A nanobody against a bacterial AraC effector-binding domain

The starting design was a 121-residue nanobody, modelled with all three CDR loops against a bacterial AraC effector-binding domain-containing protein.

Target: MGENRMVSIRIERKEAFNVIGAKTWIPGTDNNAFGEFWKRCHQEGDIEKIKKFNTMKKSSQTKSAILGLSCTEKDPSVRSFYFYIAVETDEISNQGEYEVYRVKPYEWAIFTCDGHDINALMECEMHAWAEWLPNNSLYEHDNGPELEVYFDENKIEYWLPIRRKEQ

Starting nanobody: QVQLVESGGGLVQAGGSLRLSCAASGFTLIVFDSHWYRQAPGKEREWVAAIPARSDVTHYADSVKGRFTISRDNAKNTVYLQMNSLKPEDTAVYYCNVQHGKFGPGSYDYWGQGTQVTVSA

Computed backbone of the complex, before any changes:
Amino acid sequence: MGENRMVSIRIERKEAFNVIGAKTWIPGTDNNAFGEFWKRCHQEGDIEKIKKFNTMKKSSQTKSAILGLSCTEKDPSVRSFYFYIAVETDEISNQGEYEVYRVKPYEWAIFTCDGHDINALMECEMHAWAEWLPNNSLYEHDNGPELEVYFDENKIEYWLPIRRKEQ
Amino acid sequence: QVQLVESGGGLVQAGGSLRLSCAASGFTLIVFDSHWYRQAPGKEREWVAAIPARSDVTHYADSVKGRFTISRDNAKNTVYLQMNSLKPEDTAVYYCNVQHGKFGPGSYDYWGQGTQVTVSA
Repeated sequence: MGENRMVSIRIERKEAFNVIGAKTWIPGTDNNAFGEFWKRCHQEGDIEKIKKFNTMKKSSQTKSAILGLSCTEKDPSVRSFYFYIAVETDEISNQGEYEVYRVKPYEWAIFTCDGHDINALMECEMHAWAEWLPNNSLYEHDNGPELEVYFDENKIEYWLPIRRKEQ
Repeated sequence: QVQLVESGGGLVQAGGSLRLSCAASGFTLIVFDSHWYRQAPGKEREWVAAIPARSDVTHYADSVKGRFTISRDNAKNTVYLQMNSLKPEDTAVYYCNVQHGKFGPGSYDYWGQGTQVTVSA
């Protein structure tokens, strides 16, 4: 009850969509790489530049959210991967220093926590990996990207790709 | 109230074994990269072993490969370091460290207080 009231969960099938953004390599267990990349992108004005590529369509999957996109390798046990700070876009080609990445269609477990800071997002991740996945009889982790989704109203979501277990 | 508490250190003869434990409270280890470090008197702290978040792939410093094994028990929220074939040069204070920085501009970096390992000739 009170311990988990901060985390809500929904499952949604999403169509493919493109994102465009700044890209960095995460070299495994270097936890500073994420924070340093966000800091640099803010300092150099990349966030505002990237936002200009967010063109709204009827079928937008993430609307105007700023996205942190972790592109897991085919073997998620190796935690070295590319990370993007991005927005959803209609662009199909790279734009200067910004790269397009196509997010495939997935079924998503979408976790939302009360609050809109890093602690809220970490609570979502902990709930997903410590409670929801281990106790779920229907779904397992799919091998796809994970998203941090930052909405205009300071609403934060954690998107985890899932697939149904053998039926 | 995040806390890491190491235990299992002690005095052991060369060639012996010890198992260190690092019990975590206030957070869940599965989403953190977990590490063991050690520091001998008068030397800089050195990295020993790692087990990444959500993974059983383990990593070791060259000086301990084949002798030390890091593991994690998610049910007990505890990280272990099994130390075999101990040598006098393994004498140090051993520290548990966990790190999380995947989301946003911030990171979490927590250290235990350490446990002494002394290996006699």

Numbering runs sequentially along each chain, with no antibody scheme. CDR1 lay along the target helix bearing Met122, Glu125, Met126 and Trp129. CDR2 reached the target's Ser77, Arg79 and Glu146, while CDR3 stretched from its Asn31 and Phe34 to its Leu121 and Glu148. Every structure here, and every gain, loss or tie, was computed rather than measured.

1. The first mutant was G101P+Y108F. In CDR3, Gly101 had only grazed the target, while Tyr108 hydrogen-bonded to target Asn119 and rested on Met122. The pair outperformed the start in silico and became the current lead. The pose shifted: Pro101 met target Arg79, Phe108 covered target Ile118 and Met122, and binder Lys102 reached target Ser70 and Glu148. A stiffer loop or better hydrophobic packing may have helped, but neither substitution was tested alone.

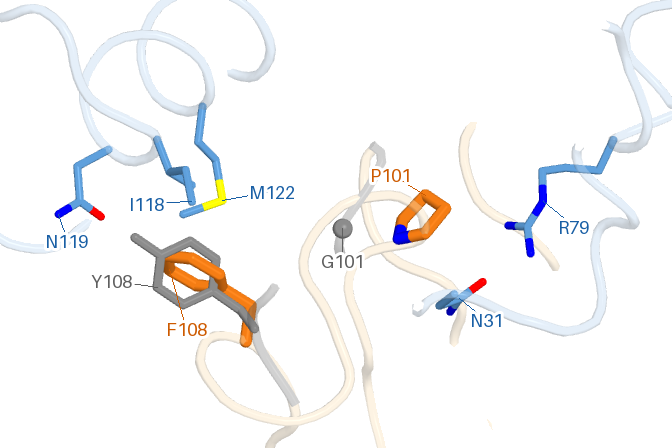
G101P+Y108F near target Asn31, Arg79, Ile118, Asn119 and Met122, with old side chains gray, new ones orange and target residues blue. Each close-up shows one of several predicted models, with close polar atoms joined by dashes; the text counts only contacts that most of the models share.

2. K102N+F103G+G104N rewrote the middle of CDR3. Lys102 had engaged target Phe34, Ser70 and Glu148, Phe103 had lain against target Ile118 and Leu121, and Gly104 had made little contact. Predicted binding weakened sharply, and no reliable pose emerged. Losing a salt bridge and an aromatic ring together was probably costly.

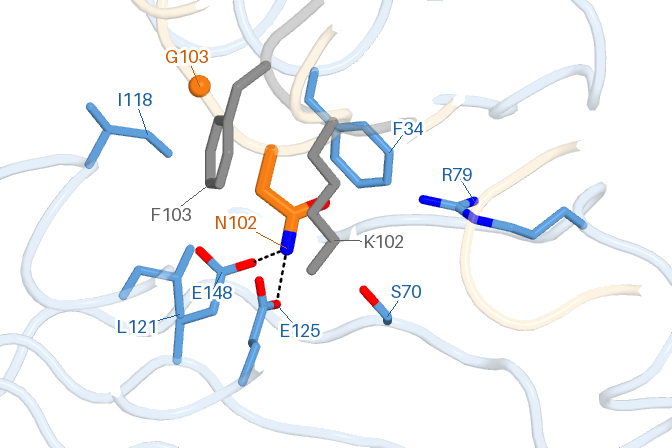
K102N and F103G with target Phe34, Ser70, Ile118, Leu121 and Glu148.

3. Next came I30L+P101S+G104S. CDR1's Ile30 had touched target Trp129 and Ala130, Pro101 had leaned on target Arg79, and Gly104 had brushed target Asn31 and Asn32. This mutant badly underperformed the current lead in silico. In a shifted pose, Leu30 kept only Trp129, both serines made glancing contact, and binder Lys102 lost target Ser70. A rearranged CDR3 may have contributed.

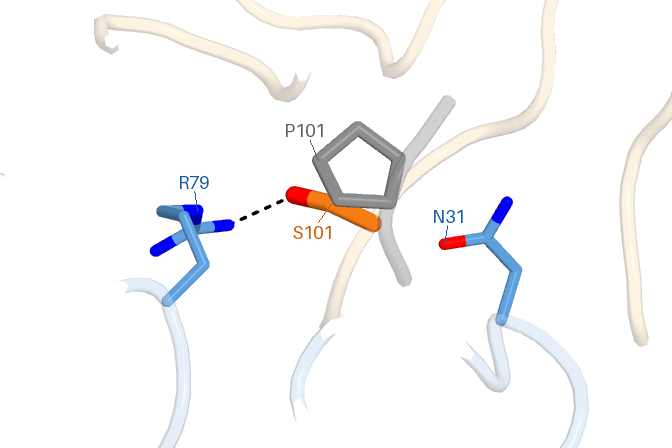
P101S beside target Asn31 and Arg79.

4. D33W+R54S changed two charged residues. CDR1's Asp33 had hydrogen-bonded to target Asn31 and paired with Arg79; CDR2's Arg54 had lain on target Trp129 and paired with Glu146. Binding was predicted to weaken greatly. The model found no convincing placement, plausibly because neither replacement could form a salt bridge.

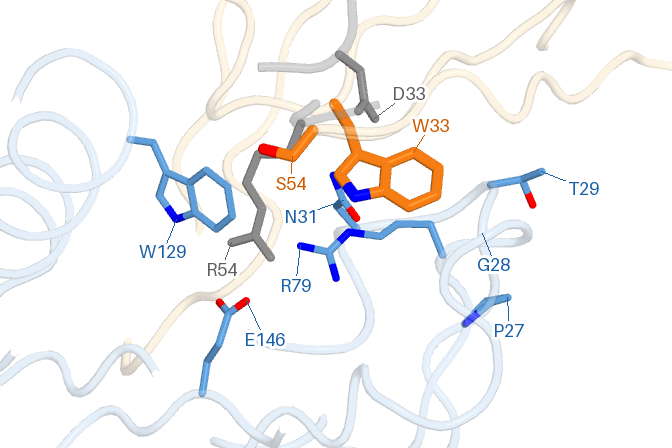
D33W+R54S among target Asn31, Arg79, Trp129 and Glu146.

5. P52L altered a CDR2 proline that had no consistent target contact. It was predicted to strengthen binding and became the current lead. Leu52 reached target Thr29, and binder Arg54 added a salt bridge to target Glu125. Leucine's longer reach, or release of proline's backbone constraint, could have been responsible.

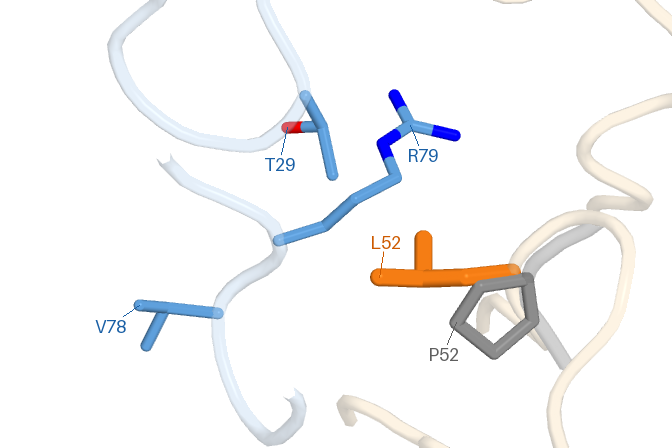
P52L near target Thr29, Val78 and Arg79.

6. In T28I+V31T+S107A, CDR1's Thr28 had touched target Met126 and Ala130, and its Val31 had nestled against target Glu125, Met126 and Trp129. Ser107 in CDR3 had skimmed target Ile118. The mutant underperformed in silico. Ile28 kept the same partners, but Thr31 lost Met126 and Ala107 had no steady contact. A hydroxyl may have suited that largely hydrophobic patch poorly, though the substitutions were not separated.

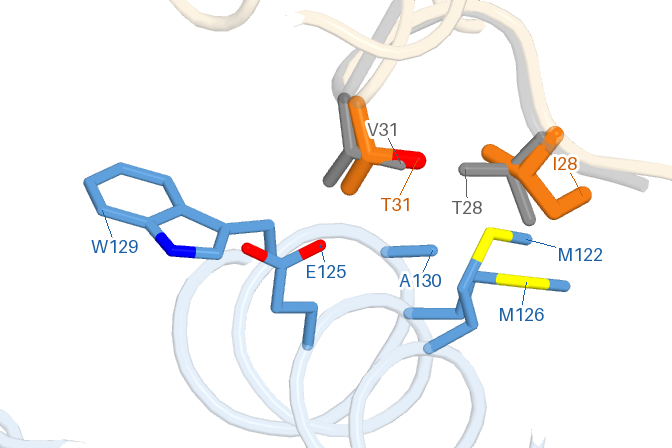
T28I and V31T against target Glu125, Met126, Trp129 and Ala130.

7. L52Y put an aromatic ring where leucine had touched target Thr29. Predicted binding was essentially unchanged, so leucine stayed. Tyr52 settled on target Arg79 instead, while binder Pro101 lost that contact. The exchange apparently balanced out, suggesting that Thr29 itself was dispensable.

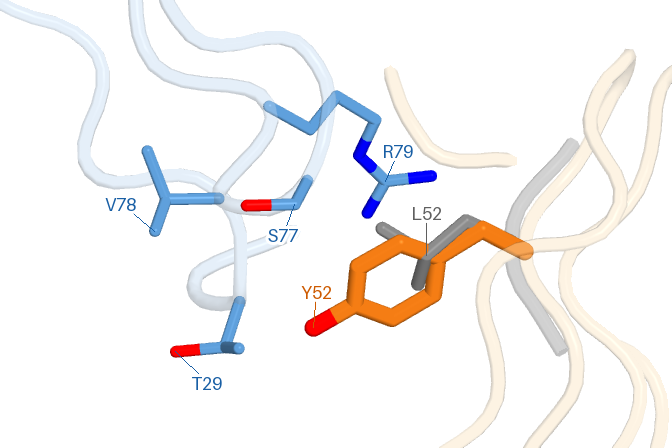
L52Y with target Thr29, Ser77, Val78 and Arg79.

8. D33Q+R54N placed amides at Asp33, the partner of target Asn31 and Arg79, and at Arg54, which now bridged target Glu125 and Glu146. In silico, it fell far below the current lead and yielded no dependable pose. Neutral hydrogen-bonding groups seemingly could not stand in for both charges.

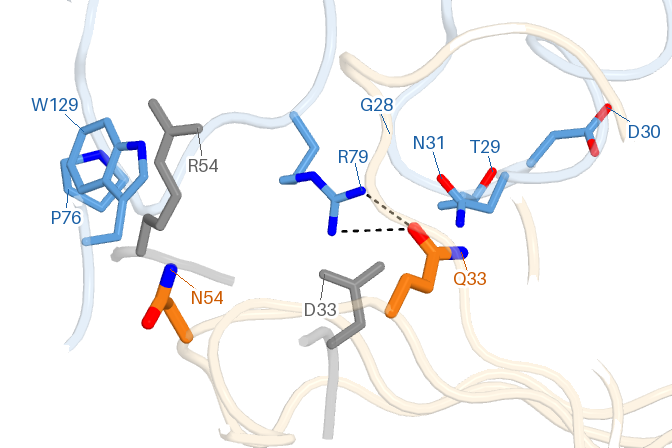
D33Q+R54N near target Asn31, Arg79 and Trp129.

9. V31K+P105Y replaced the valine against target Glu125, Met126 and Trp129, and a CDR3 proline resting on target Asn32. A large loss of binding was predicted, with no trustworthy pose. Lysine may have fitted the valine's hydrophobic seat poorly, or tyrosine may have disturbed the loop.

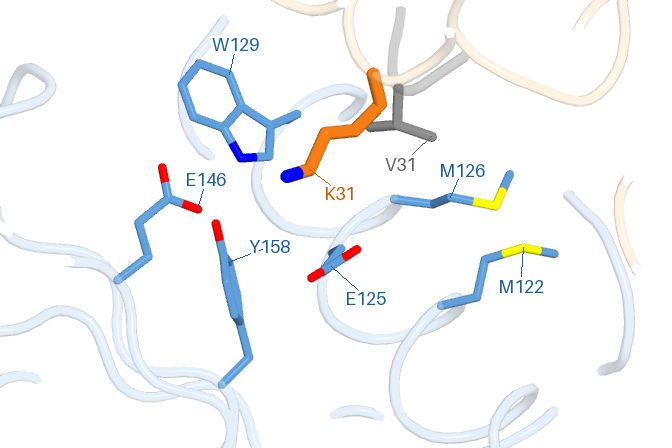
V31K facing target Glu125, Met126 and Trp129.

10. D33K, on its own, reversed the charge of the residue that contacted target Asn31 and Arg79. It underperformed severely in silico. No pose was well defined, but repulsion between lysine and Arg79 was a likely cause.

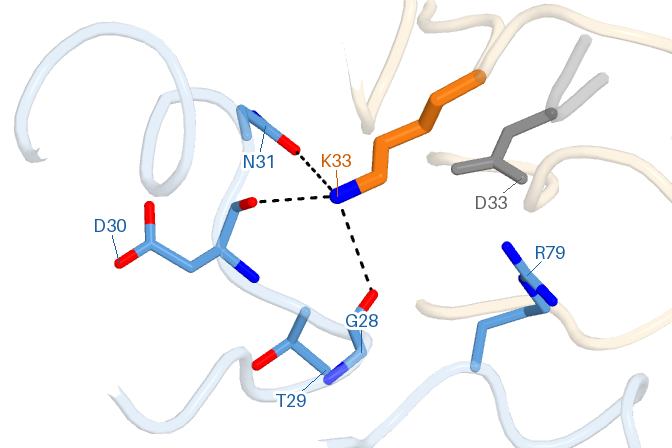
D33K near target Thr29, Asn31 and Arg79.

11. D33N made the same partner of target Asn31 and Arg79 neutral while keeping its shape. Binding was predicted to weaken, though less than with lysine. Asn33 retained the hydrogen bond but lost the salt bridge, and Arg79 now sat close to the like charge of binder Arg54. This was the clearest evidence that the negative charge itself mattered.

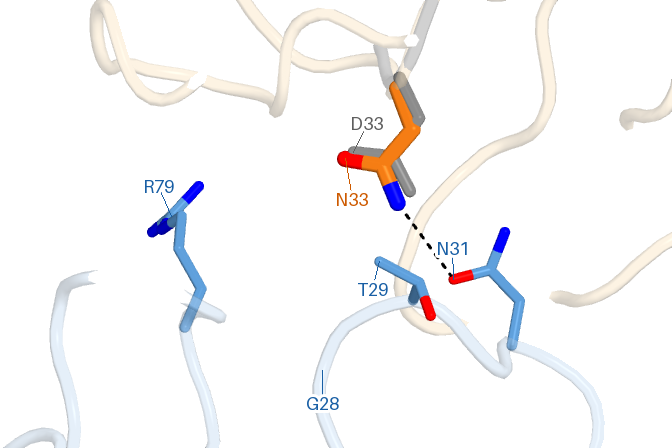
D33N beside target Asn31 and Arg79.

12. D33Y+S107D exchanged that aspartate, with its links to target Asn31 and Arg79, and the serine that skimmed target Ile118. The combination greatly underperformed in silico. Tyr33 lay against target Gly28 and Asn31, Asp107 found no steady partner, and target Arg79 again neared binder Arg54. The ring's packing apparently could not repay the missing salt bridge.

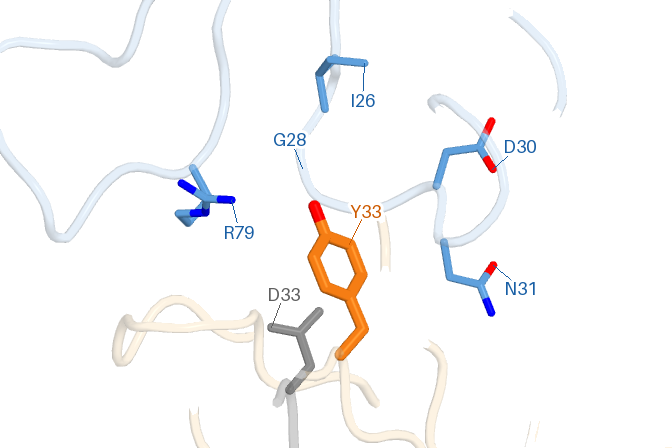
D33Y with target Gly28, Asn31 and Arg79.

13. R54T+S107F changed the arginine spanning target Glu125, Trp129 and Glu146, along with the serine near target Ile118. Predicted binding dropped steeply. Thr54 still touched Trp129 but bridged neither glutamate, and Phe107 made no lasting contact. The lost charge was the likelier cause, although position 54 was never changed alone.

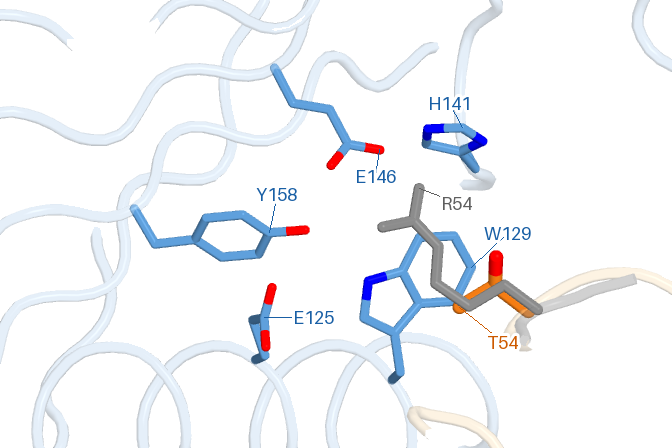
R54T near target Glu125, Trp129 and Glu146.

14. D33F+G104I introduced hydrophobic side chains at the aspartate held by target Asn31 and Arg79 and at a glycine grazing Asn31. This mutant was predicted to weaken binding drastically, and its placement was uncertain. Arg79 had presumably lost its counter-charge, and isoleucine may also have strained CDR3.

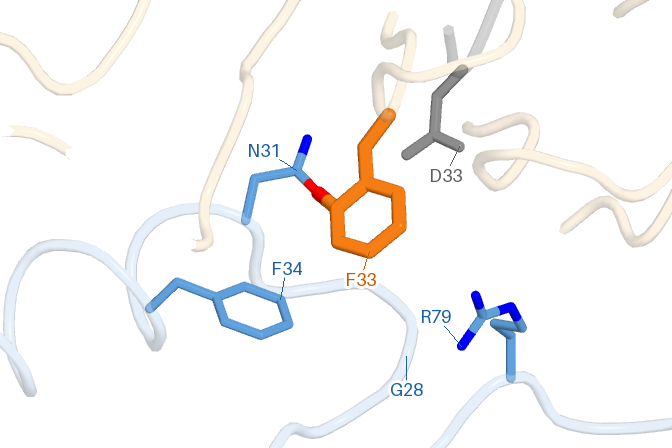
D33F among target Asn31, Phe34 and Arg79.

15. D33Q+L52F+S107G combined substitutions at residues that had contacted target Asn31 and Arg79, Thr29, and, faintly, Ile118, respectively. It underperformed the current lead in silico. Gln33 made only fleeting contacts, Gly107 had no steady ones, and Phe52 spread over target Gly28, Thr29 and Arg79. That packing may have cushioned the loss of the aspartate, but binder Arg54 also let go of target Glu125.

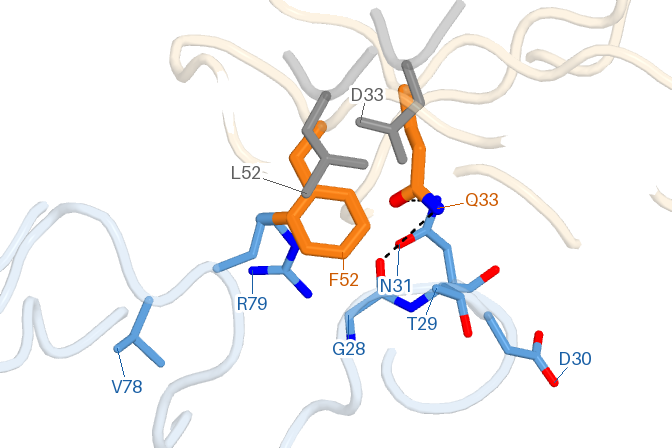
D33Q and L52F around target Gly28, Thr29, Asn31 and Arg79.

16. T28A+L29I+F103Y involved Thr28, which had touched target Met126 and Ala130; Leu29, which had no regular contact; and Phe103, which had rested on target Ile118, Leu121 and Met122. It outperformed the current lead in silico and replaced it. Ala28 kept only Met126, Ile29 still had no steady partner, and binder Leu52 left target Thr29. Tyr103 preserved the ring's packing and added a hydrogen bond to target Glu148, a plausible source of the gain, though it was not isolated.

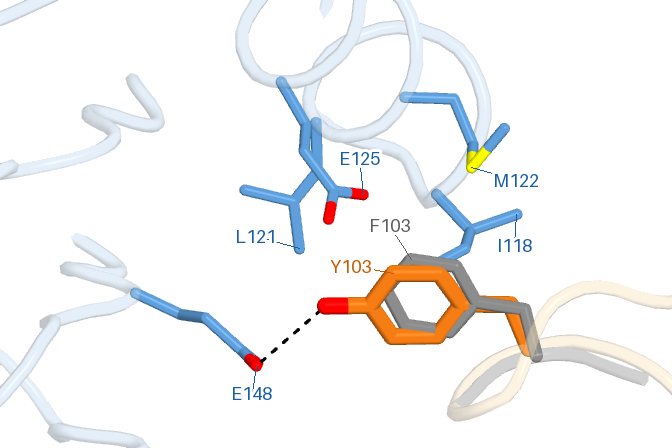
F103Y with target Ile118, Leu121, Met122 and Glu148.

The best design therefore carried T28A+L29I+P52L+G101P+F103Y+Y108F. It far outperformed the start in silico, with a confidently modelled interface.

Final nanobody: QVQLVESGGGLVQAGGSLRLSCAASGFAIIVFDSHWYRQAPGKEREWVAAILARSDVTHYADSVKGRFTISRDNAKNTVYLQMNSLKPEDTAVYYCNVQHPKYGPGSFDYWGQGTQVTVSA

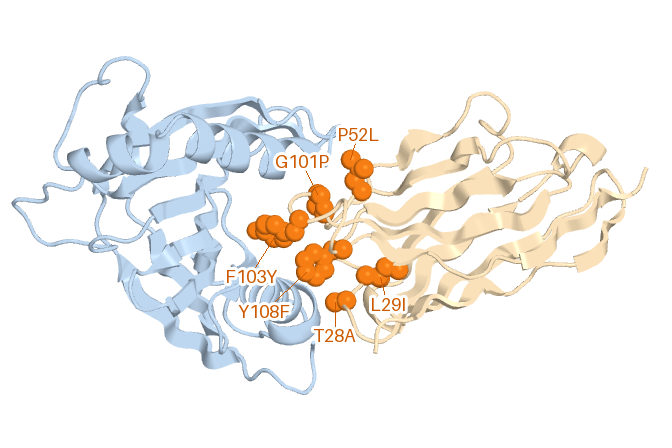
The final complex, with the target pale blue, the binder pale orange and side chains differing from the start as orange spheres.

So what did this target want? The predictions favored matched charges around a hydrophobic patch. The firmest preference was for aspartate at binder position 33, facing target Arg79 and Asn31. Arginine at binder position 54, spanning target Glu125 and Glu146, and lysine at 102, near target Glu148, also appeared valuable, although they were only replaced in combinations.

Along the target helix, the favored designs kept hydrophobic binder residues at 30, 31 and 32 against Met122, Met126, Trp129 and Ala130. They placed aromatic rings at 103 and 108 over target Ile118 and Met122, with tyrosine at 103 also reaching Glu148. Binder position 52 did better with leucine than proline and accepted tyrosine equally well, while proline at 101 accompanied the gains.

Above all, the predictions argued against neutralizing or reversing binder Asp33. More tentatively, they disfavored shortening binder Arg54, making its position 31 polar, or replacing its Gly104 and stripping the side chains from the middle of CDR3.